Substitutions in a nanobody against a YgiT-type zinc finger

Target, a YgiT-type zinc finger: MGRGFVEEEIMRCLICKRGSTEPGTTTVTLERDGLIMVIKGVPAQVCENCAEAYVDEKVASELLTSAEAAAKSGAKVEIREYVTA

Starting nanobody, numbered sequentially along the chain: QVQLVESGGGLVQAGGSLRLSCAASGFTSLNSATAWFRRAPGKEREFVAAIRLLSGSTYYTDSVKGRFTISRDHAKNTVSLQMNSLRPEDTAVYYCARSLEGGDYDLEEEYVYWGQGTRVTVSA

Folding the sequences together gives this model.
């Protein structure tokens, strides 16, 4: 059993209402207090039609926590790869 | 498919405080916002406050500015509404809602997922 990856589930895209999502990755850009953080390889369900990415709430929380910590440490620009557990 | 569960409602005297919480689970759009709406007896549901997921930007209706604070607790994966200096006119059922994308944050139609509501009663 893998940990930390997005569970494989096909769902109807709620944005375009025409495609289904597939397991994939997305790049997330966050801004906090002068920090710009780009996180590559974030696990997501990605719509085959419009490319909208849906991220598990726990993963989203991890990204936000990381961005706040980096901003507090004084970082201004960071580019990271998402680390799966 | 986001699921939302509100808690923290109750009875409080005017001038008092309450903290509402909204716990979320499931898959979310990164451009989403979480908002609180309220429905007072005999009135239509109205926007109270919102917070965008990625930017953390917050928005408030004029009547609650300076009294209510919306925030997100990343460790608990909850969005909270701290309500201070409560008035009888704040009496309502408060609903947590989640949008799918970054449309107009105060427009009810942009919100697809809704909680069950939690009742707040402010006595004179």
């Amino acid at each position: 059993m893998g940990r930390g990856f997005v569970e494989e589930e096909i769902m109807r895209c709620l944005i375009c209402k025409r495609g289904s999502t597939e397991p994939g990755t997305t790049t997330v850009t966050l801004e906090r207090d002068g920090l710009i953080m780009v996180i590559k390889g974030v696990p997501a369900q990605v719509c085959e039609n419009c490319a909208e990415a849906y991220v598990d709430e726990k993963v989203a929380s991890e990204l936000l926590t990381s961005a706040e910590a980096a901003a507090k440490s004084g970082a201004k620009v960071e580019i990271r790869e998402y680390v799966t557990a | 498919q986001v699921q939302l569960v509100e808690s923290g409602g109750g009875l409080v005297q005017a001038g008092g405080s309450l903290r509402l919480s909204c716990a979320a689970s499931g898959f979310t759009s990164l451009n989403s916002a979480t908002a609180w709406f309220r429905r007072a007896p005999g009135k239509e549901r109205e926007f109270v406050a919102a917070i965008r997921l990625l930017s953390g930007s917050t928005y408030y209706t004029d009547s609650v500015k300076g009294r209510f604070t919306i925030s997100r607790d990343h460790a608990k994966n909850t969005v909270s509404l701290q309500m201070n200096s409560l008035r009888p006119e704040d009496t309502a059922v408060y609903y947590c809602a989640r949008s799918l994308e970054g449309g107009d944050y105060d427009l009810e139609e942009e919100y697809v997922y809704w909680g069950q509501g939690t009742r707040v009663t402010v006595s004179a």

All structures and effects on binding were computed predictions, not measurements.

The first mutant changed L to I at position 54 of the binder, in CDR2. The leucine lay against target L30, and its backbone hydrogen-bonded to target R32. Predicted binding was examined, and the result was parity with the starting design, which remained the reference. Isoleucine kept both interactions, probably because it offered a similar nonpolar surface and the hydrogen bond needed only the main chain.

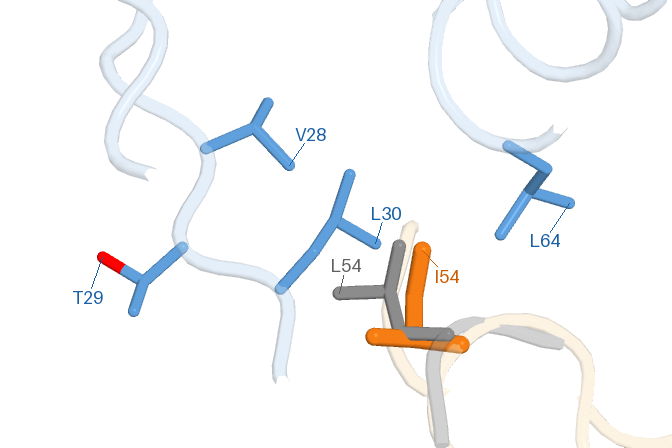
L to I at position 54, with the old side chain gray, the new one orange, and target V28, T29, L30 and L64 blue. In every panel, a dashed line is a polar contact in that particular model; some don't hold up in repeat predictions, and the text doesn't count them.

In CDR1, T was changed to K at position 28. The threonine shared a main-chain hydrogen bond with target V55 and touched target E57. The verdict on predicted binding: much worsened, and the substitution was dropped. The mutant could not be placed reliably on the target, so no contacts were available to explain the loss.

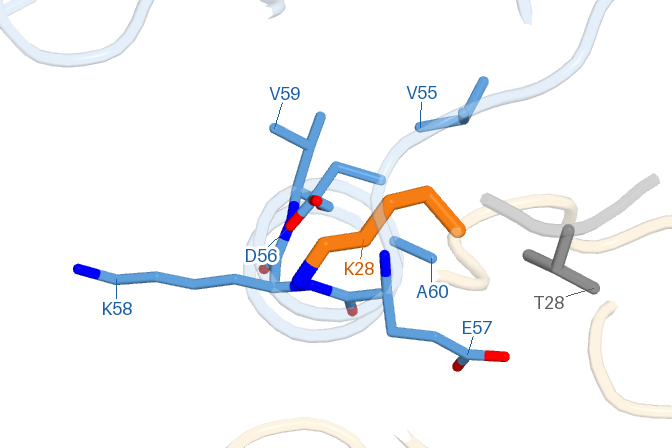
T to K at position 28, overlaid on the reference pose near target V55, D56, E57 and A60.

Next came F to I at position 27 in CDR1, where the ring spread over target Q45, Y54, V55 and D56. Predicted affinity after the substitution was about unchanged, and the reference stood. Isoleucine touched only Y54, which suggested that the ring's wider coverage contributed little.

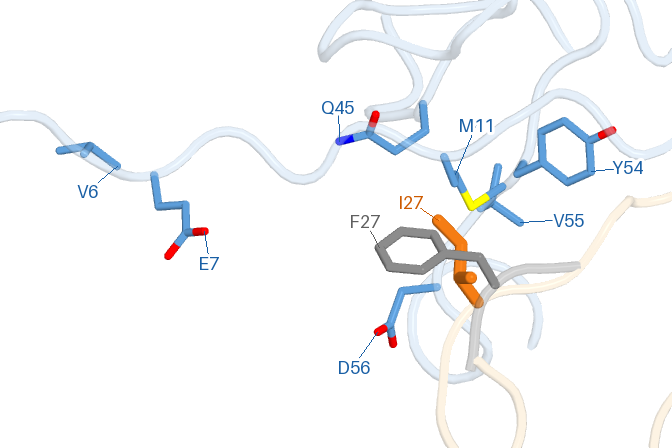
F to I at position 27, with target Q45, Y54, V55 and D56.

S was changed to R at position 29 in CDR1. The serine hydrogen-bonded to target E52 and rested against target Y54. Predicted binding went up, and this mutant became the reference. Arginine lay along both residues, formed a salt bridge with E52 and hydrogen-bonded to the backbone of target A53, while binder L30 gained contact with target A60. A long, positive side chain likely suited this spot because it could pair with the acid and still cover the tyrosine.

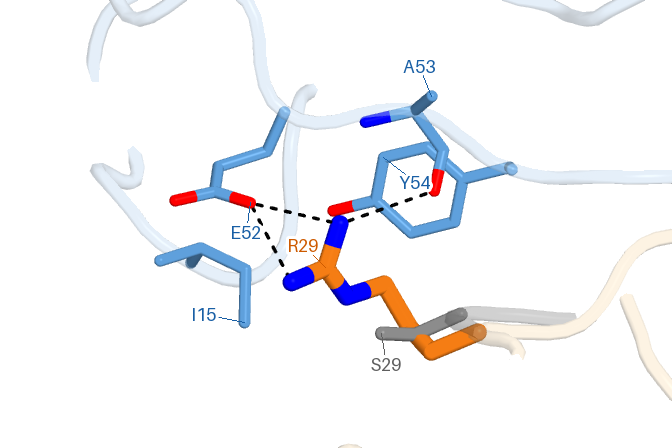
S to R at position 29, with target E52, A53 and Y54.

The next mutant carried G to W at position 26, a CDR1 residue whose main chain hydrogen-bonded to that of target E57. Modelled engagement of the target waned sharply, and glycine was retained. No trustworthy bound arrangement emerged. The close backbone approach may have left no room for an indole ring, or required a conformation that glycine adopts more easily.

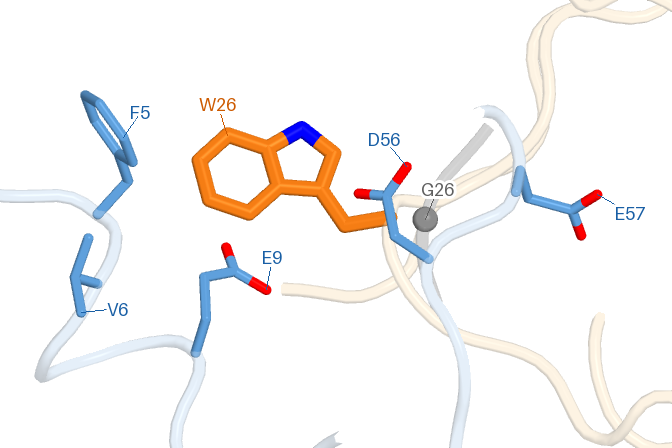
G to W at position 26, with target F5, V6, E9, D56 and E57.

L was changed to N at position 30 in CDR1, where the leucine sat against target V28, V55 and A60. The result for predicted binding was a large loss relative to the reference, which was kept. The mutant had no dependable placement on the target. A polar amide was probably a poor match for this nonpolar patch, where it would shed water without finding side chains to hydrogen-bond with.

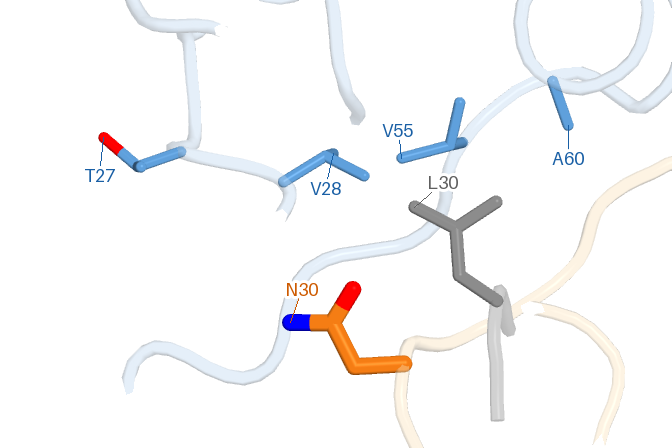
L to N at position 30, with target V28, V55 and A60.

L to F at position 30 replaced the same leucine, again facing target V28, V55 and A60. The computed binding verdict: worsened, so the reference stood. Phenylalanine kept those contacts and also reached target L30, L63 and L64, but binder R29 lost its close packing with target E52 and its hydrogen bond to target A53. The larger ring seemed to gain surface at the cost of shifting its neighbor.

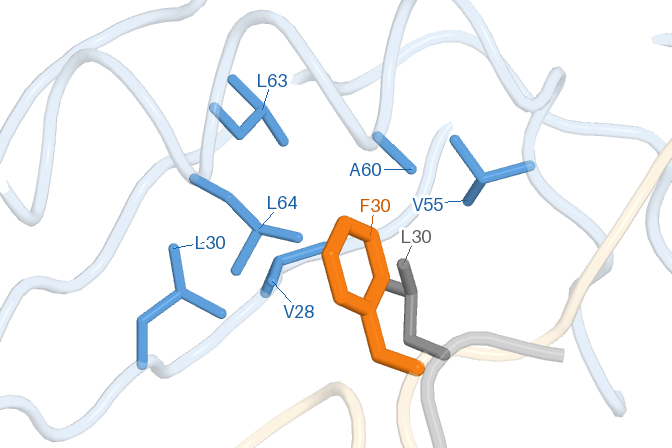
L to F at binder position 30, with target V28, L30, V55, A60, L63 and L64.

In CDR3, L was changed to F at position 100, which contacted L14 and I15 in a target loop. Expected affinity after the substitution was reduced, and leucine stayed. Phenylalanine touched both residues and added target Y54. The contacts did not explain the loss, although a rigid, flat ring may have fitted the loop less well.

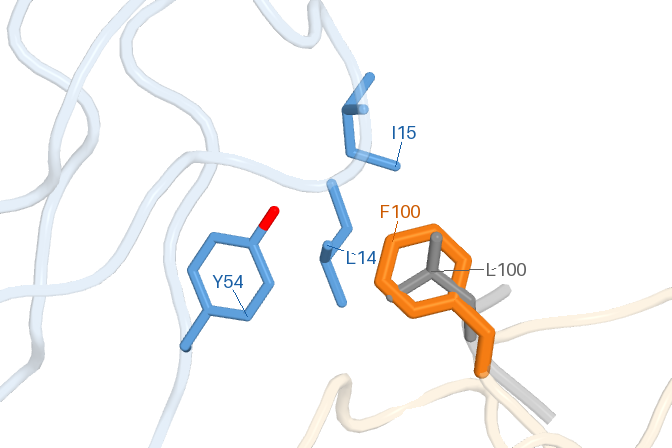
L to F at position 100, with target L14, I15 and Y54.

The following mutant had L to G at position 53 in CDR2. The leucine leaned on L64 in the target helix, and its backbone hydrogen-bonded to target R32. Predicted binding went down, and the substitution was set aside. Glycine kept the hydrogen bond but lost L64. Binder L30 also parted from target V55, and binder R72 lost its salt bridge to target E57. Removing the side chain probably both uncovered nonpolar surface and loosened the loop.

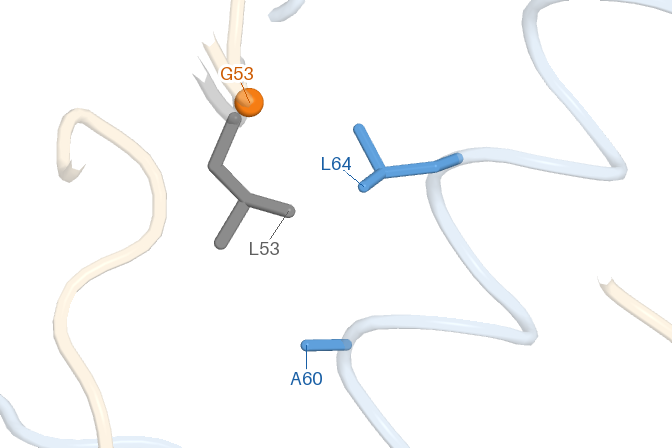
L to G at position 53, with target A60 and L64.

L was then changed to M at position 30, the CDR1 site facing target V28, V55 and A60. Modelled engagement intensified, and the mutant, carrying R29 and M30, became the reference. Methionine touched the same residues as leucine, so the contacts alone gave no reason for the gain. Its flexible, unbranched chain may have settled into the patch better than leucine or phenylalanine while remaining nonpolar, unlike asparagine.

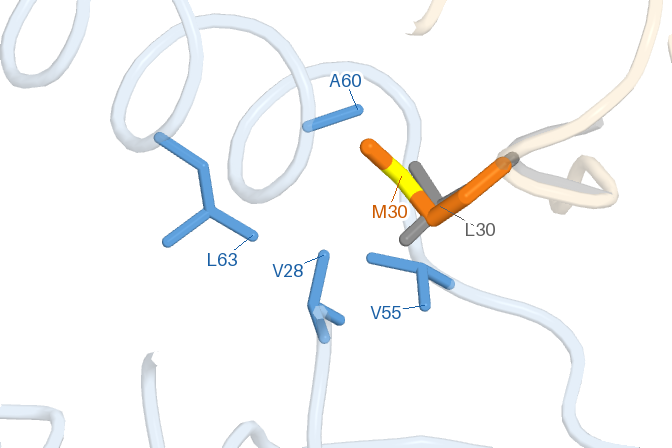
L to M at position 30, with target V28, V55, A60 and L63.

Next was L to R at position 53, where leucine touched target L64 and made a backbone hydrogen bond to target R32. Predicted binding showed a gain over the reference, and R53 was carried forward with R29 and M30. Arginine preserved both interactions and added a salt bridge to target E57, so its long stem apparently did the leucine's work while its tip reached the acid. Elsewhere, binder T28 gained a hydrogen bond to E57, binder L54 a main-chain bond to target E31, and binder R72 contact with L64. R72 gave up its own bridge to E57, and binder S55 and H74 lost backbone hydrogen bonds to target R32 and S61, respectively.

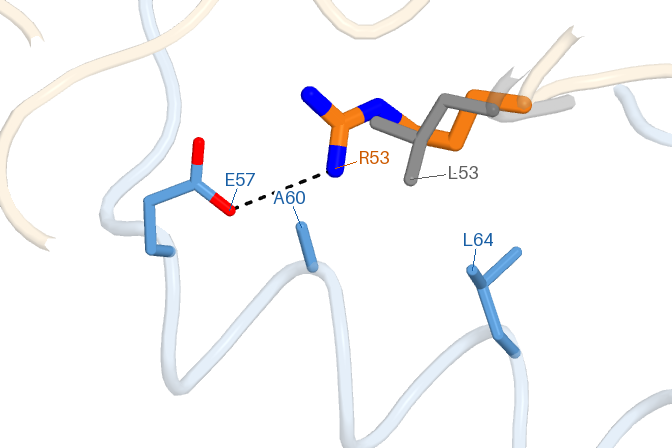
L to R at position 53, with target E57, A60 and L64.

M to L at position 30 then restored the original residue where methionine met target V28, V55 and A60. The verdict on predicted binding: greatly worsened, and M30 stayed. Leucine reached V28 and A60 but not V55, and the hydrogen bonds from binder L54 to target E31 and binder R72 to target T65 disappeared. The loss outweighed the earlier gain from methionine, suggesting that the fit here mattered more once R53 was present.

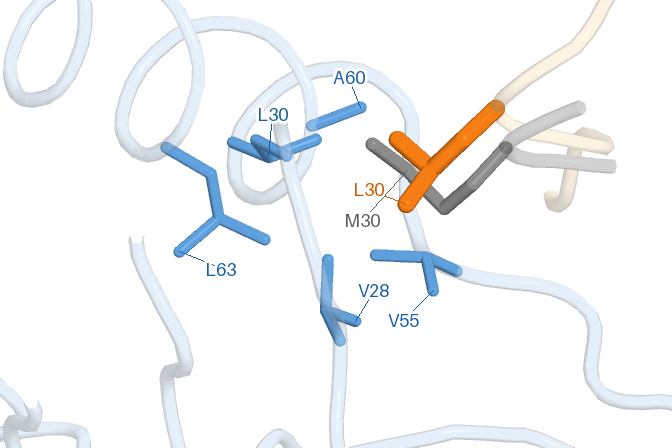
M to L at position 30, with target V28, V55, A60 and L63.

S was changed to D at position 55 in CDR2, which only grazed target E31 and R32. Computed affinity afterwards was essentially unchanged, and serine was kept. Aspartate remained just as peripheral, while binder framework residues R72, H74 and N77 traded contacts along the target helix. The new charge was probably too loosely engaged to matter.

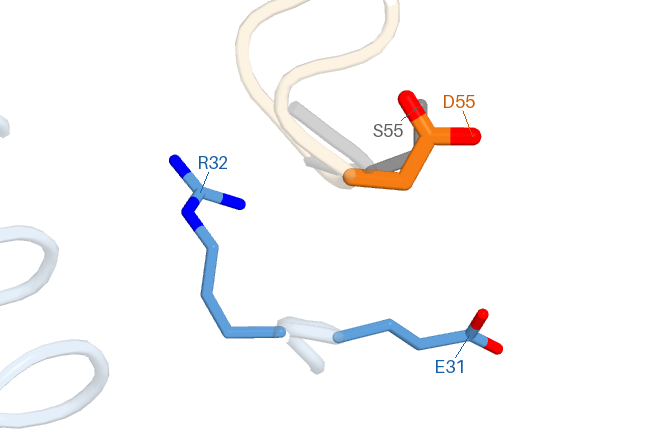
S to D at position 55, with target E31 and R32.

In CDR3, E was changed to G at position 101, where the glutamate brushed target I15. Predicted binding stayed put, as did the reference. Glycine made no lasting contact, binder L100 lost I15, and binder R29 lost its hydrogen bond to target A53. Neither the glutamate nor those interactions appeared essential.

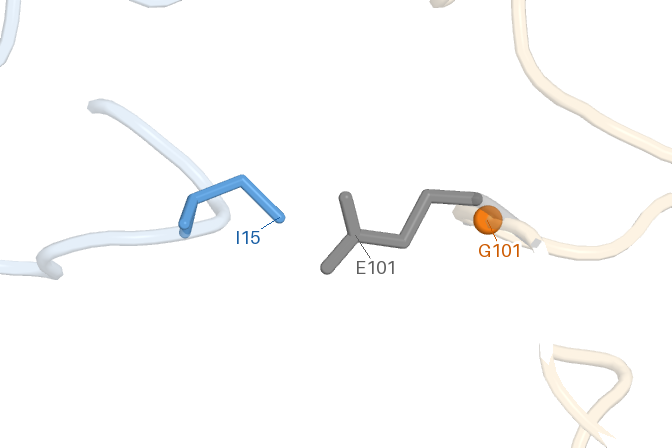
E to G at position 101, with target I15.

F to K at position 27 replaced the CDR1 ring that covered target Q45, Y54, V55 and D56. Modelled engagement persisted about unchanged, and phenylalanine was retained. Lysine touched only D56 and formed a salt bridge with it. The bridge may have offset the lost surface, but since isoleucine was also tolerated, a permissive position was the simpler reading.

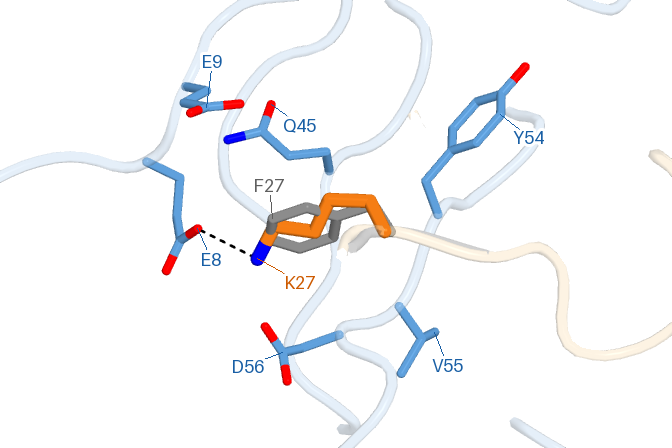
F to K at position 27, with target Q45, Y54, V55 and D56.

T was changed to Y at position 28. In this reference, the threonine touched and hydrogen-bonded to target E57, besides its main-chain bond to target V55. The result for predicted binding was a loss relative to the reference, which stood. Tyrosine kept the main-chain bond and still touched E57, but no longer hydrogen-bonded to it. Binder R53, H74 and N77 gained helix contacts, whereas L54 lost its bond to target E31 and R72 its links to target T65 and E68. Both the missing hydrogen bond and this rearrangement could have contributed.

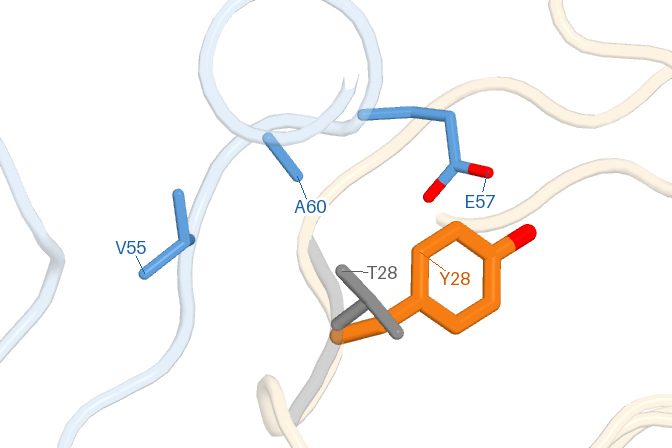
T to Y at position 28, with target V55, E57 and A60.

T to V at position 28 swapped the hydroxyl for a methyl group on the residue bonded to target V55 and E57. The computed binding verdict: worsened, and threonine stayed. Valine likewise kept the main-chain bond and the E57 contact without the hydrogen bond to E57. Binder H74 and N77 gained helix contacts, but R72 lost target L64, T65 and E68. Because valine is nearly threonine's shape, the hydroxyl seemed to matter apart from size.

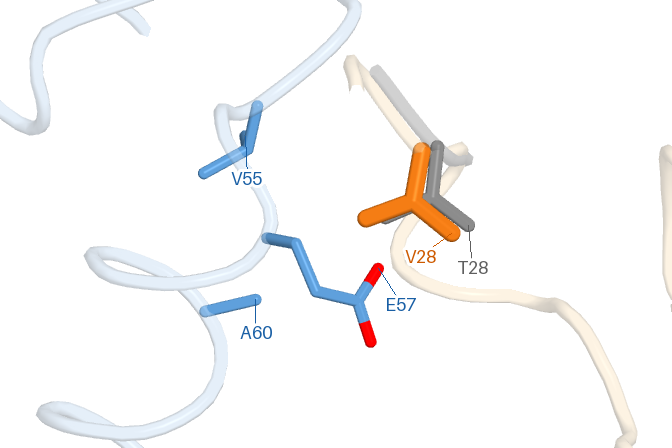
T to V at position 28, with target V55, E57 and A60.

R was changed to E at position 29, where arginine paired with target E52, covered target Y54 and bonded to the backbone of target A53. Predicted affinity after the substitution was reduced, and arginine was kept. Glutamate lay against E52, acid beside acid, and lost the other interactions. Binder T28 also lost its hydrogen bond to target E57, though binder E101 settled onto target I15. With serine ranking below arginine earlier, charge complementarity was the likely explanation.

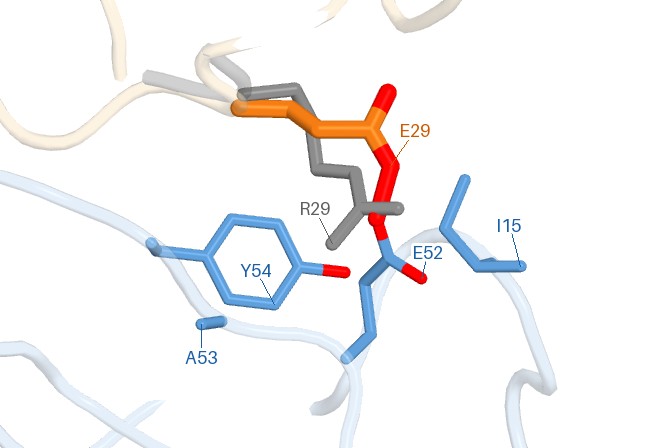
R to E at position 29, with target I15, E52, A53 and Y54.

The best design combined S to R at position 29, L to M at position 30 and L to R at position 53. It was predicted to bind far better than the starting nanobody, with a confidently modelled interface.

Final sequence: QVQLVESGGGLVQAGGSLRLSCAASGFTRMNSATAWFRRAPGKEREFVAAIRRLSGSTYYTDSVKGRFTISRDHAKNTVSLQMNSLRPEDTAVYYCARSLEGGDYDLEEEYVYWGQGTRVTVSA

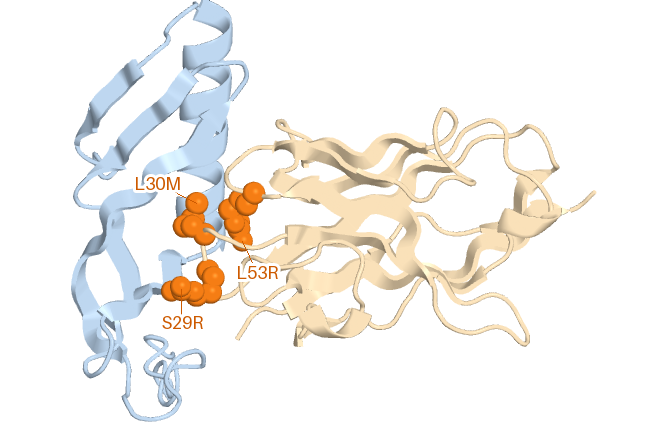
The final complex, with the target pale blue, the binder pale orange and the side chains that differ from the start as orange spheres.

The predictions favored a binder whose CDR1 backbone ran along target V55 to E57, with glycine at 26 and threonine at 28. They favored a long positive side chain at 29 for target E52, a flexible nonpolar methionine at 30 for target V28, V55 and A60, and an arginine at 53 that could cover target L64 and reach E57. Leucine was preferred to phenylalanine at 100, against target L14 and I15. Binder L54 lay along the target strand at L30 to R32, where isoleucine served equally. Binder A24, R72, H74, N77 and R98 also met the target helix but were never varied, while positions 27, 55 and 101 tolerated the substitutions tried. The predictions disfavored tryptophan at 26, lysine, tyrosine or valine at 28, an acid at 29, asparagine, phenylalanine or a return to leucine at 30, and removal of the side chain at 53.